Mutating a minibinder against a bacterial DUF559 protein

The target is a DUF559 domain-containing protein from bacteria.

Target sequence: MAKKKINNYLGRNFKKKREADKITKEHRSTLMSKIKSKDTRFEEDFIRELKKRTRRRFTKNVQLIKGKPDIVFERIKVCVFLDSDFWHGWQYPRWKHLLKNDFWREKIQKNRIRDRKTSAYLRRNGWTVLRIWEHSIKMNNSNQIKKILQLLQDEKD

Starting binder sequence: SEELEELKEAVVEAMYDAMLRIVETFDSDMLKILKKTGNDTPESIKLVDKASDALLIVLMKVMPDLNEKVGKKLQEAAEASQ

Structure prediction before any mutation:
């Protein structure tokens, strides 16, 4: 019981609370929507800024490519992943011992392994793969966009 | 500038180090409180462990936003000094 609830708590806590409270859904939905929207907007903001800085066409959220990259320049085979620090485990070895619950430790570890395998697979199939951490985007969005623009210039030549 | 970018990276690492110390301090202080009050039962320790996990997870999720706010202040200070 505790193992299943902790997984649901951290991954679906905001959603499950709203479902359980049917009459207050309308009154409380605004706050929870703002919290969830804020958590997922860093990718959208980054993509919006990237679109201003290049005329190259790219596709967002490509489900047919392994790992579902956030940004794909298909013609030159460049894909970009925008990785959440927590979910993809930035510096995870330094903080994994502080997670008491095995479910979360295993979840983060599985994500890290999958990310490495996905990147290796894509590279073996001719893709240039760039992974950018959430904190890097938020600390210096322009610098991360410049990294992408550099890749696009190299592929032109 | 390149020096500003290096400083921003150092700030991110320092803020994450500070975050880890917050969680470690929380763990040790809660254990001391439970012992001082005679409440160091297995049930109470499990609840503290859940709170500790929640604290770490929340801090990890909000830290990028905190990094952004500090980065903006660093950028503003660097521009004002030019």
């Amino acid at each position: 019981m505790a193992k299943k609830k902790i997984n649901n708590y951290l991954g679906r806590n905001f959603k499950k609370k709203r479902e359980a409270d049917k009459i207050t859904k309308e009154h409380r939905s605004t706050l929870m929507s703002k919290i969830k929207s804020k958590d997922t907007r860093f990718e959208e903001d980054f993509i919006r800024e990237l679109k201003k800085r290049t005329r190259r066409r790219f596709t967002k959220n490509v489900q047919l490519i392994k790992g579902k990259p956030d940004i794909v320049f298909e013609r030159i085979k460049v894909c970009v992943f925008l990785d959440s620090d927590f979910w993809h485990g930035w510096q995870y070895p330094r903080w994994k011992h502080l997670l008491k619950n095995d479910f979360w430790r295993e979840k983060i570890q599985k994500n890290r392994i999958r990310d490495r395998k996905t990147s290796a697979y894509l590279r073996r199939n001719g893709w240039t793969v760039l992974r950018i951490w959430e904190h890097s985007i938020k600390m210096n969005n322009s610098n991360q966009i410049k990294k992408i623009l550099q890749l696009l210039q190299d592929e032109k030549d | 500038s390149e020096e500003l970018e290096e400083l921003k990276e150092a700030v991110v690492e320092a803020m994450y180090d500070a975050m880890l110390r917050i969680v470690e301090t929380f763990d040790s202080d809660m254990l001391k409180i439970l012992k001082k009050t005679g409440n160091d039962t297995p049930e109470s320790i499990k609840l503290v462990d859940k709170a500790s996990d929640a604290l770490l997870i929340v801090l990890m999720k909000v830290m990028p936003d905190l990094n952004e706010k500090v980065g903006k202040k660093l950028q503003e200070a660097a521009e004002a000094s030019q």

Every structure and binding outcome described here comes from computational prediction, not from measurement.

1. The first candidate makes the mutations D17E and E68Q in the starting binder, our initial parent sequence, and predicted binding stays about the same. The longer acid at binder position 17 keeps the salt bridge to target R94, and glutamine at 68 rests against target K138 as glutamate does. Both swaps preserve the existing interaction, and neither is carried forward.

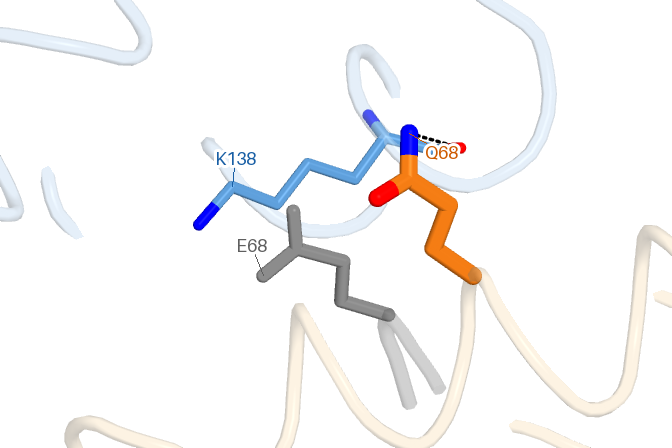
Binder mutation E68Q beside target K138, with the old side chain in gray, the new one in orange and the target residue in blue. Here and below, any dashes link polar atoms that lie close in one sampled model; some don't hold up in repeat predictions, and the text doesn't count them.

2. K61L with V62L leaves predicted binding essentially level. Binder position 61 trades its contact with target F86 for contacts with I35 and K38, including a backbone hydrogen bond to the latter, which may be an even exchange. Position 62 has no stable contact with the target as either residue. The parent sequence stays.

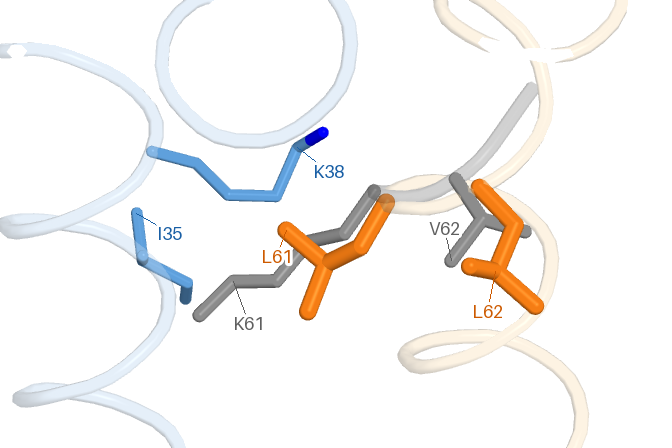
K61L and V62L with target I35 and K38, the old binder superimposed on the new pose.

3. For V11F plus D49W, the predicted effect is neutral. Phenylalanine lies against target M139, which valine only grazes, and tryptophan takes over the aspartate's contact with target K100. Elsewhere, binder P64 loses touch with target D85 and H135. The added aromatic bulk brings no net benefit and is not kept.

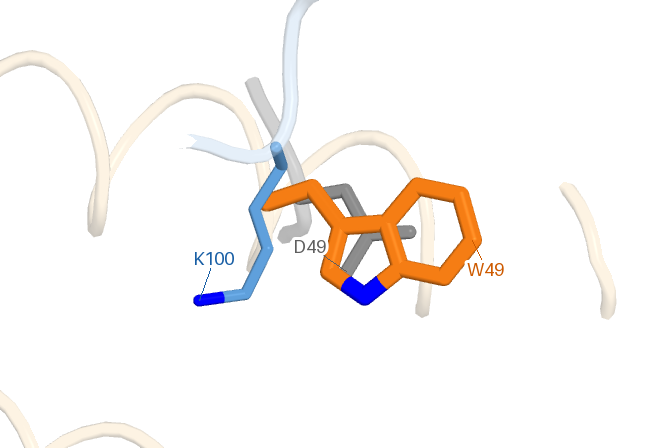
Binder mutation D49W next to target K100.

4. Combining D17S and E68V comes out even in the prediction. Serine replaces the salt bridge to target R94 with a hydrogen bond, while valine still touches target K138. Neither acid seems essential in this background, although new contacts from binder Y16 to target Q91 and R94 could be compensating. The starting sequence remains the parent.

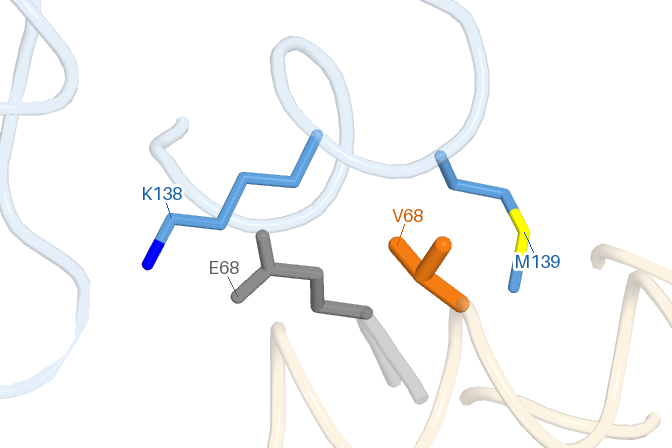
Binder mutation E68V with target K138 and M139.

5. Two charge reversals, K8E and K50E, are predicted to boost binding. Binder E8 keeps the lysine's contact with target M139 and adds a hydrogen bond to N140. Position 50, previously without a steady partner, now meets target T24 and forms a salt bridge with R28. An acid plausibly suits that arginine better than a lysine does, but the gain cannot be assigned to either mutation alone. This candidate becomes the parent sequence.

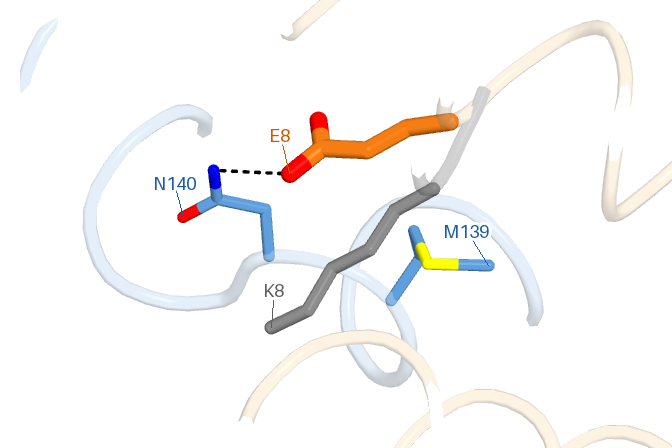
Binder mutation K8E with target M139 and N140.

6. The candidate carrying E50H and P64W is expected to be a much weaker binder. Histidine touches target H27 and R28 but gives up the salt bridge. Tryptophan leaves the proline's partners, target E134 and K138, for D85, F86, W90 and W95. The binder shifts, and its E8 separates from target M139 and N140, suggesting that the large ring cannot fit without disturbing the rest of the interface.

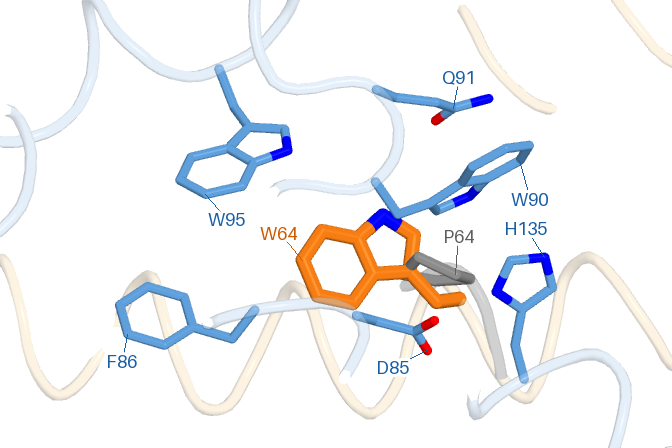
P64W with target D85, F86, W90, Q91, W95 and H135, the old binder superimposed on the new pose.

7. E8F together with P64E comes out behind in the prediction. Phenylalanine still touches target M139 and N140, but its ring cannot supply the hydrogen bond. Glutamate at 64 retains the proline's contacts while bringing a negative charge close to target D85 and E134. Repulsion is a likely cost, possibly compounded by the change at position 8.

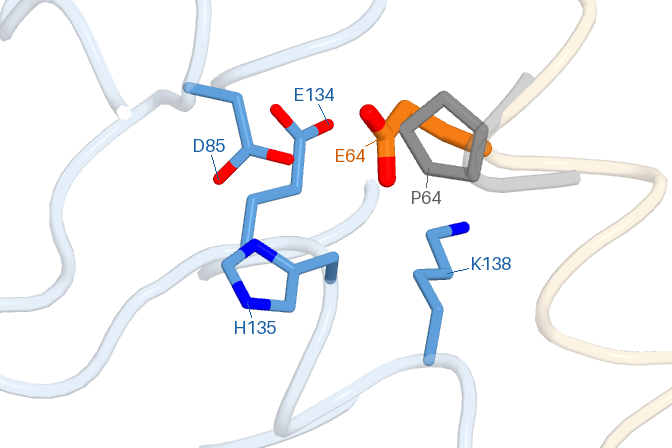
Binder mutation P64E among target D85, E134, H135 and K138.

8. With E8Q and M60E, the predicted effect is strongly negative. No reliable bound arrangement emerges, so only the old contacts offer clues. In the parent sequence, M60 lies against target D85, F86 and W95, where a glutamate would have to shed water beside aromatic rings and another acid. That looks more costly than altering binder E8, which hydrogen bonds to target N140.

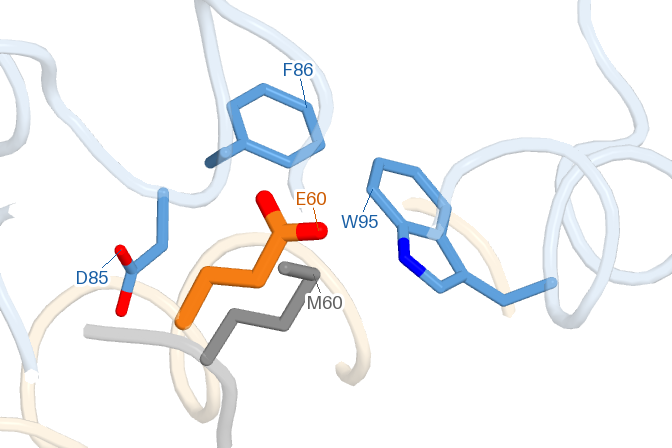
M60E with target D85, F86 and W95, the candidate overlaid on the parent's pose.

9. E8H and M60W are predicted to diminish binding. Histidine loses the glutamate's hold on target M139 and N140. Tryptophan keeps the methionine's partners and also reaches target W90, but binder V12 loses contact with target W90 and H135. The bigger side chain may be crowding out the first helix, though the loss at position 8 could matter too.

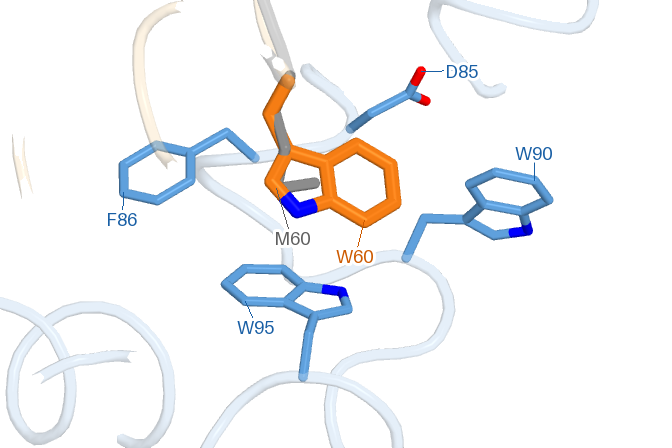
Binder mutation M60W with target D85, F86, W90 and W95.

10. Pairing P64V with Q75L makes little difference to predicted binding. Valine sits against target E134 and K138 just as proline does, so a small, uncharged residue appears sufficient at 64. Leucine drops the glutamine's hydrogen bond to the target M139 backbone and its contact with N140, with no evident net cost. The parent sequence is unchanged.

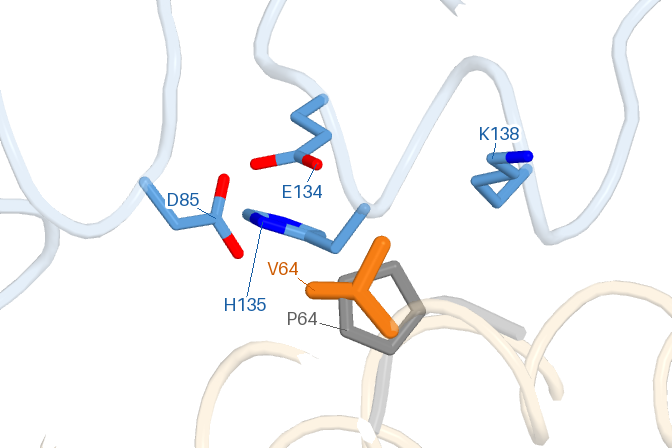
Binder mutation P64V with target D85, E134, H135 and K138.

11. E13M plus E24P falls far behind in the prediction, and the binder cannot be placed with any certainty. Methionine cannot reproduce the hydrogen bond to target Q91 or the salt bridge to R94 made by binder E13. Position 24, which touches target L98 in the parent, lies in the first helix. Proline lacks the backbone amide hydrogen that a helix relies on, so a damaged helix is a reasonable suspicion.

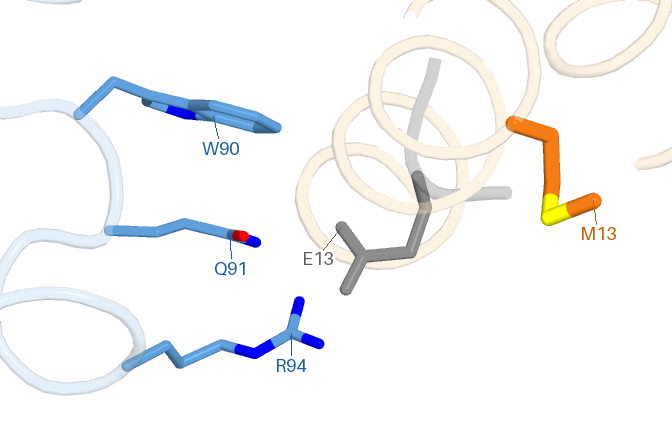
E13M with target W90, Q91 and R94, the candidate overlaid on the parent's pose.

12. E8Q returns alongside L20I, and the candidate is expected to bind about as well as the parent sequence, which stays. Glutamine keeps target M139 but loses N140, while isoleucine keeps target R94 and L98 but loses W95. Since E8Q is tolerated here, M60E is the likelier cause of the drop in candidate 8, and the hydrogen bond from position 8 looks dispensable.

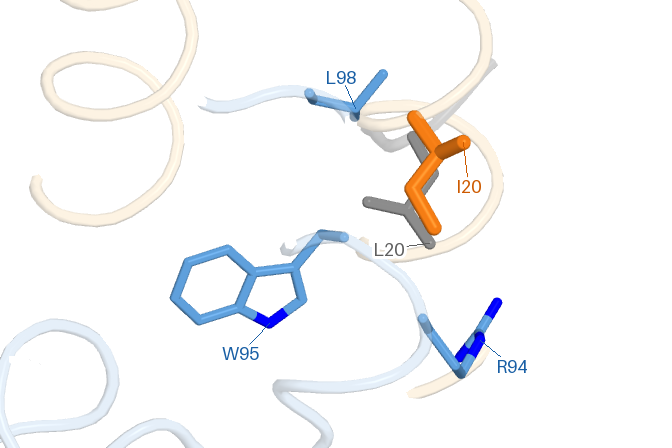
Binder mutation L20I with target R94, W95 and L98.

13. Introducing E13S and G71W is predicted to weaken binding. The short serine no longer engages target Q91 or R94. Tryptophan leans on target M139, which glycine scarcely reaches, but binder E68 loses its salt bridge to target K138. Either the missing polar contacts or the new bulk could be responsible.

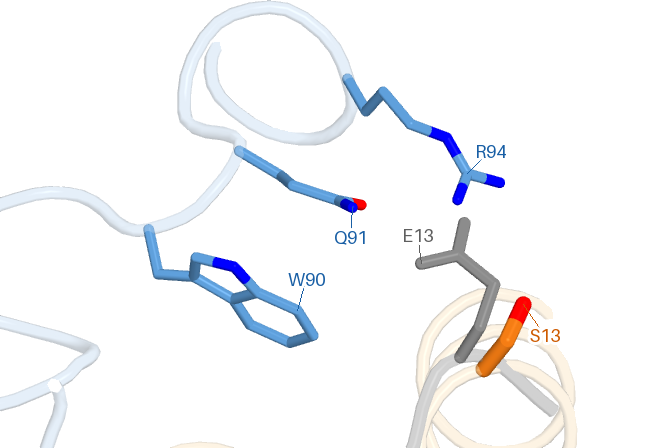
Binder mutation E13S with target W90, Q91 and R94.

14. The predicted effect of E50N with K61E is negative. Asparagine exchanges the salt bridge to target R28 for a hydrogen bond to N101. Glutamate at 61 stays against target I35 and K38 but forfeits the salt bridges that lysine makes with target D39 and E134 in the current parent. Poorer charge matching probably explains the result, although leucine's tolerance in candidate 2 suggests that 61 need not always be positive.

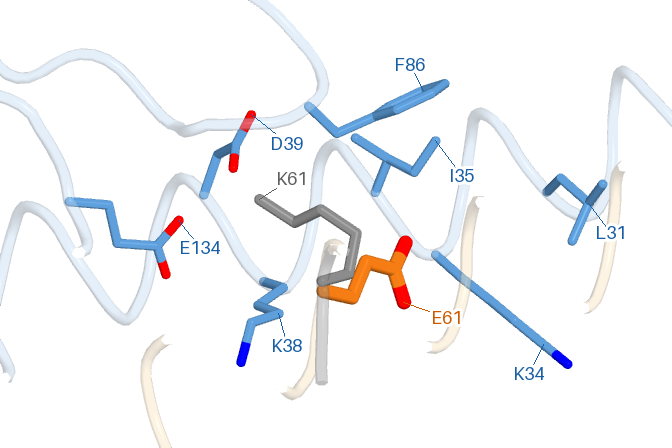
Binder mutation K61E with target L31, K34, I35, K38, D39, F86 and E134.

15. E13Q and N67Y come out ahead in the prediction. Glutamine preserves the hydrogen bond to target Q91 while giving up the salt bridge to R94. Where asparagine touches only target M139, tyrosine spreads across H135, K138 and M139. The ring's broader coverage is an attractive explanation, but neither mutation is tested alone on this parent. Both enter the new parent sequence.

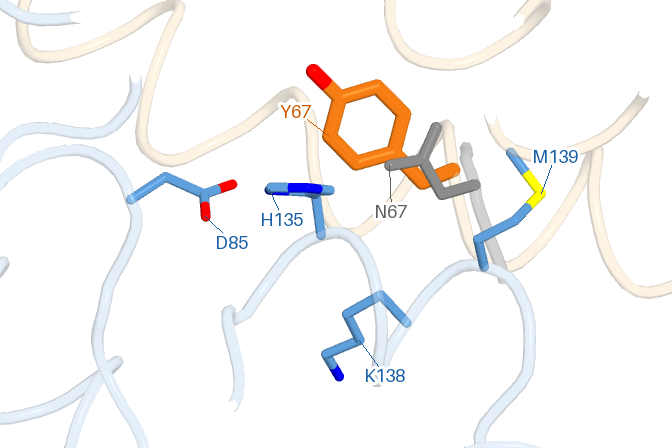
Binder mutation N67Y with target D85, H135, K138 and M139.

16. E43S combined with L56P is predicted to diminish binding sharply. Position 43 has no lasting target contact before or after. Binder L56 nestles against target W95, L98 and L99, whereas proline reaches only L99, and nearby binder residues K46, D49 and D53 lose contacts as well. Proline probably both strips away hydrophobic contact and distorts the second helix.

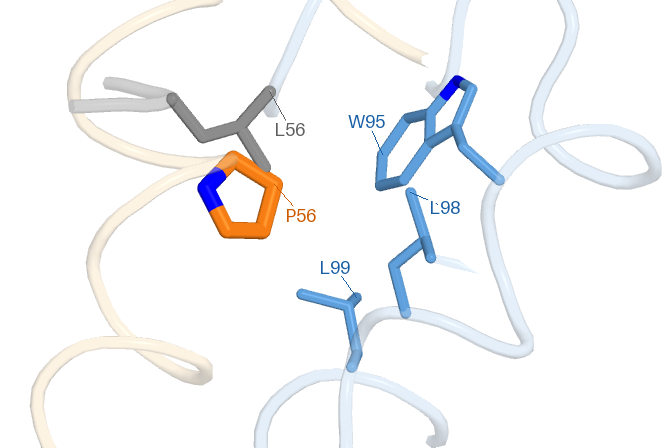
Binder mutation L56P with target W95, L98 and L99.

17. With E43H and D49S, predicted binding holds steady and the parent sequence is retained. Histidine at 43 finds no regular partner, just like the glutamate, and serine at 49 maintains the contact with target K100. Tolerance at 43 supports reading L56P as the main problem in the previous candidate.

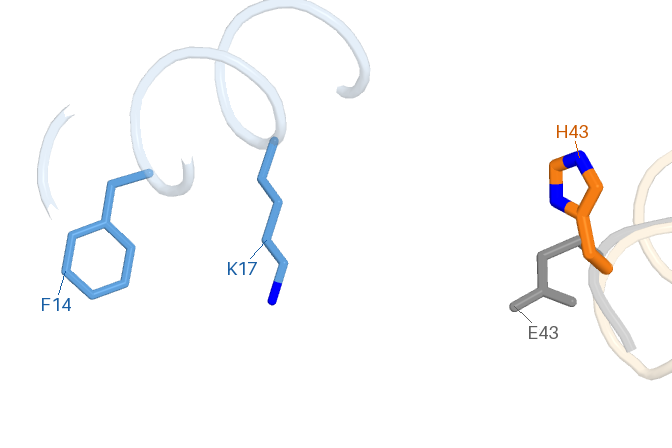
Binder mutation E43H with target F14 and K17.

18. Q13E and Y16G yield what is expected to be a far weaker binder, with no dependable model of the complex. Q13E restores a residue that earlier parents accommodate, with the same hydrogen bond to target Q91, so suspicion falls on Y16G. The tyrosine lies against target W90 and W95, hydrogen bonding to W95 and to the backbone of W90. Glycine removes that whole side chain and also tends to destabilize helices.

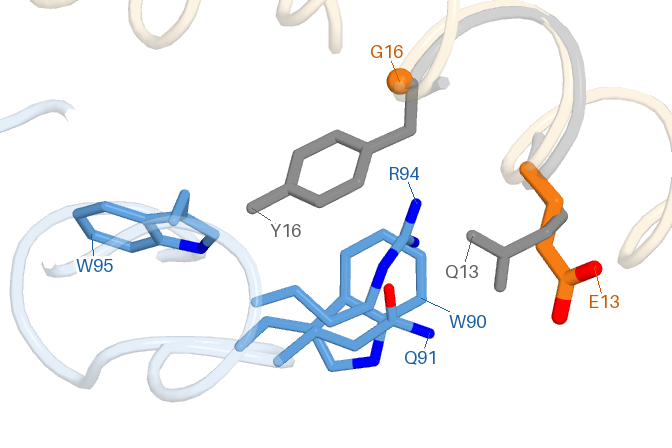
Y16G and Q13E with target W90, Q91, R94 and W95, the candidate overlaid on the parent's pose.

The best design overall is candidate 15, which carries K8E, E13Q, K50E and N67Y. It is predicted to bind much more strongly than the starting sequence, and its interface is modelled with confidence.

Final binder sequence: SEELEELEEAVVQAMYDAMLRIVETFDSDMLKILKKTGNDTPESIKLVDEASDALLIVLMKVMPDLYEKVGKKLQEAAEASQ

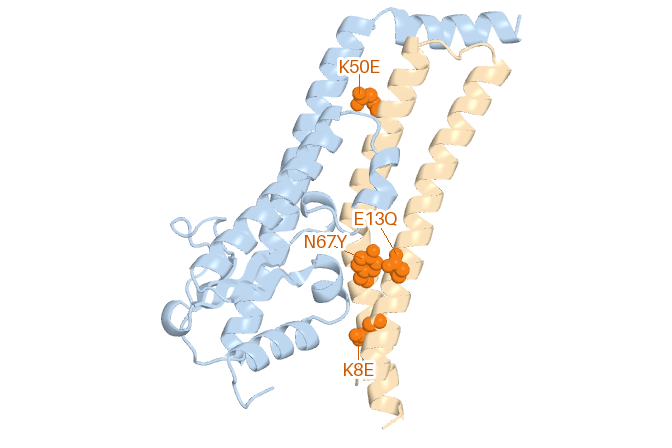
The final complex, with the target in pale blue, the binder in pale orange and side chains that differ from the start as orange spheres.

Against this target, the predictions favor a hydrophobic center presented by two intact helices. Binder V12, Y16, L20, L56, I57 and M60 cover a surface that includes target F86, W90, W95, L98, L99 and W104. The strongest hints, all from paired mutations, point to an aromatic residue that can hydrogen bond at 16, a leucine-like side chain at 56 and a flexible nonpolar one at 60. Tyrosine at binder position 67 extends the coverage over target H135, K138 and M139.

Around that center, the favored designs match the target's polar groups. They place an acid at binder position 50 opposite target R28, a side chain at 13 long enough to hydrogen bond with target Q91, and glutamate at 8 beside target M139 and N140, where glutamine is also tolerated. Lysine at binder position 61 suits target D39 and E134, and 64 does best small and uncharged, as proline or valine. Binder positions 17, 43, 49 and 68 appear more forgiving.

The predictions argue against proline at binder positions 24 and 56, glycine at 16, tryptophan at 60 or 64, and acids at 60, 61 or 64, a stretch that faces the target's own acidic D39, D85 and E134.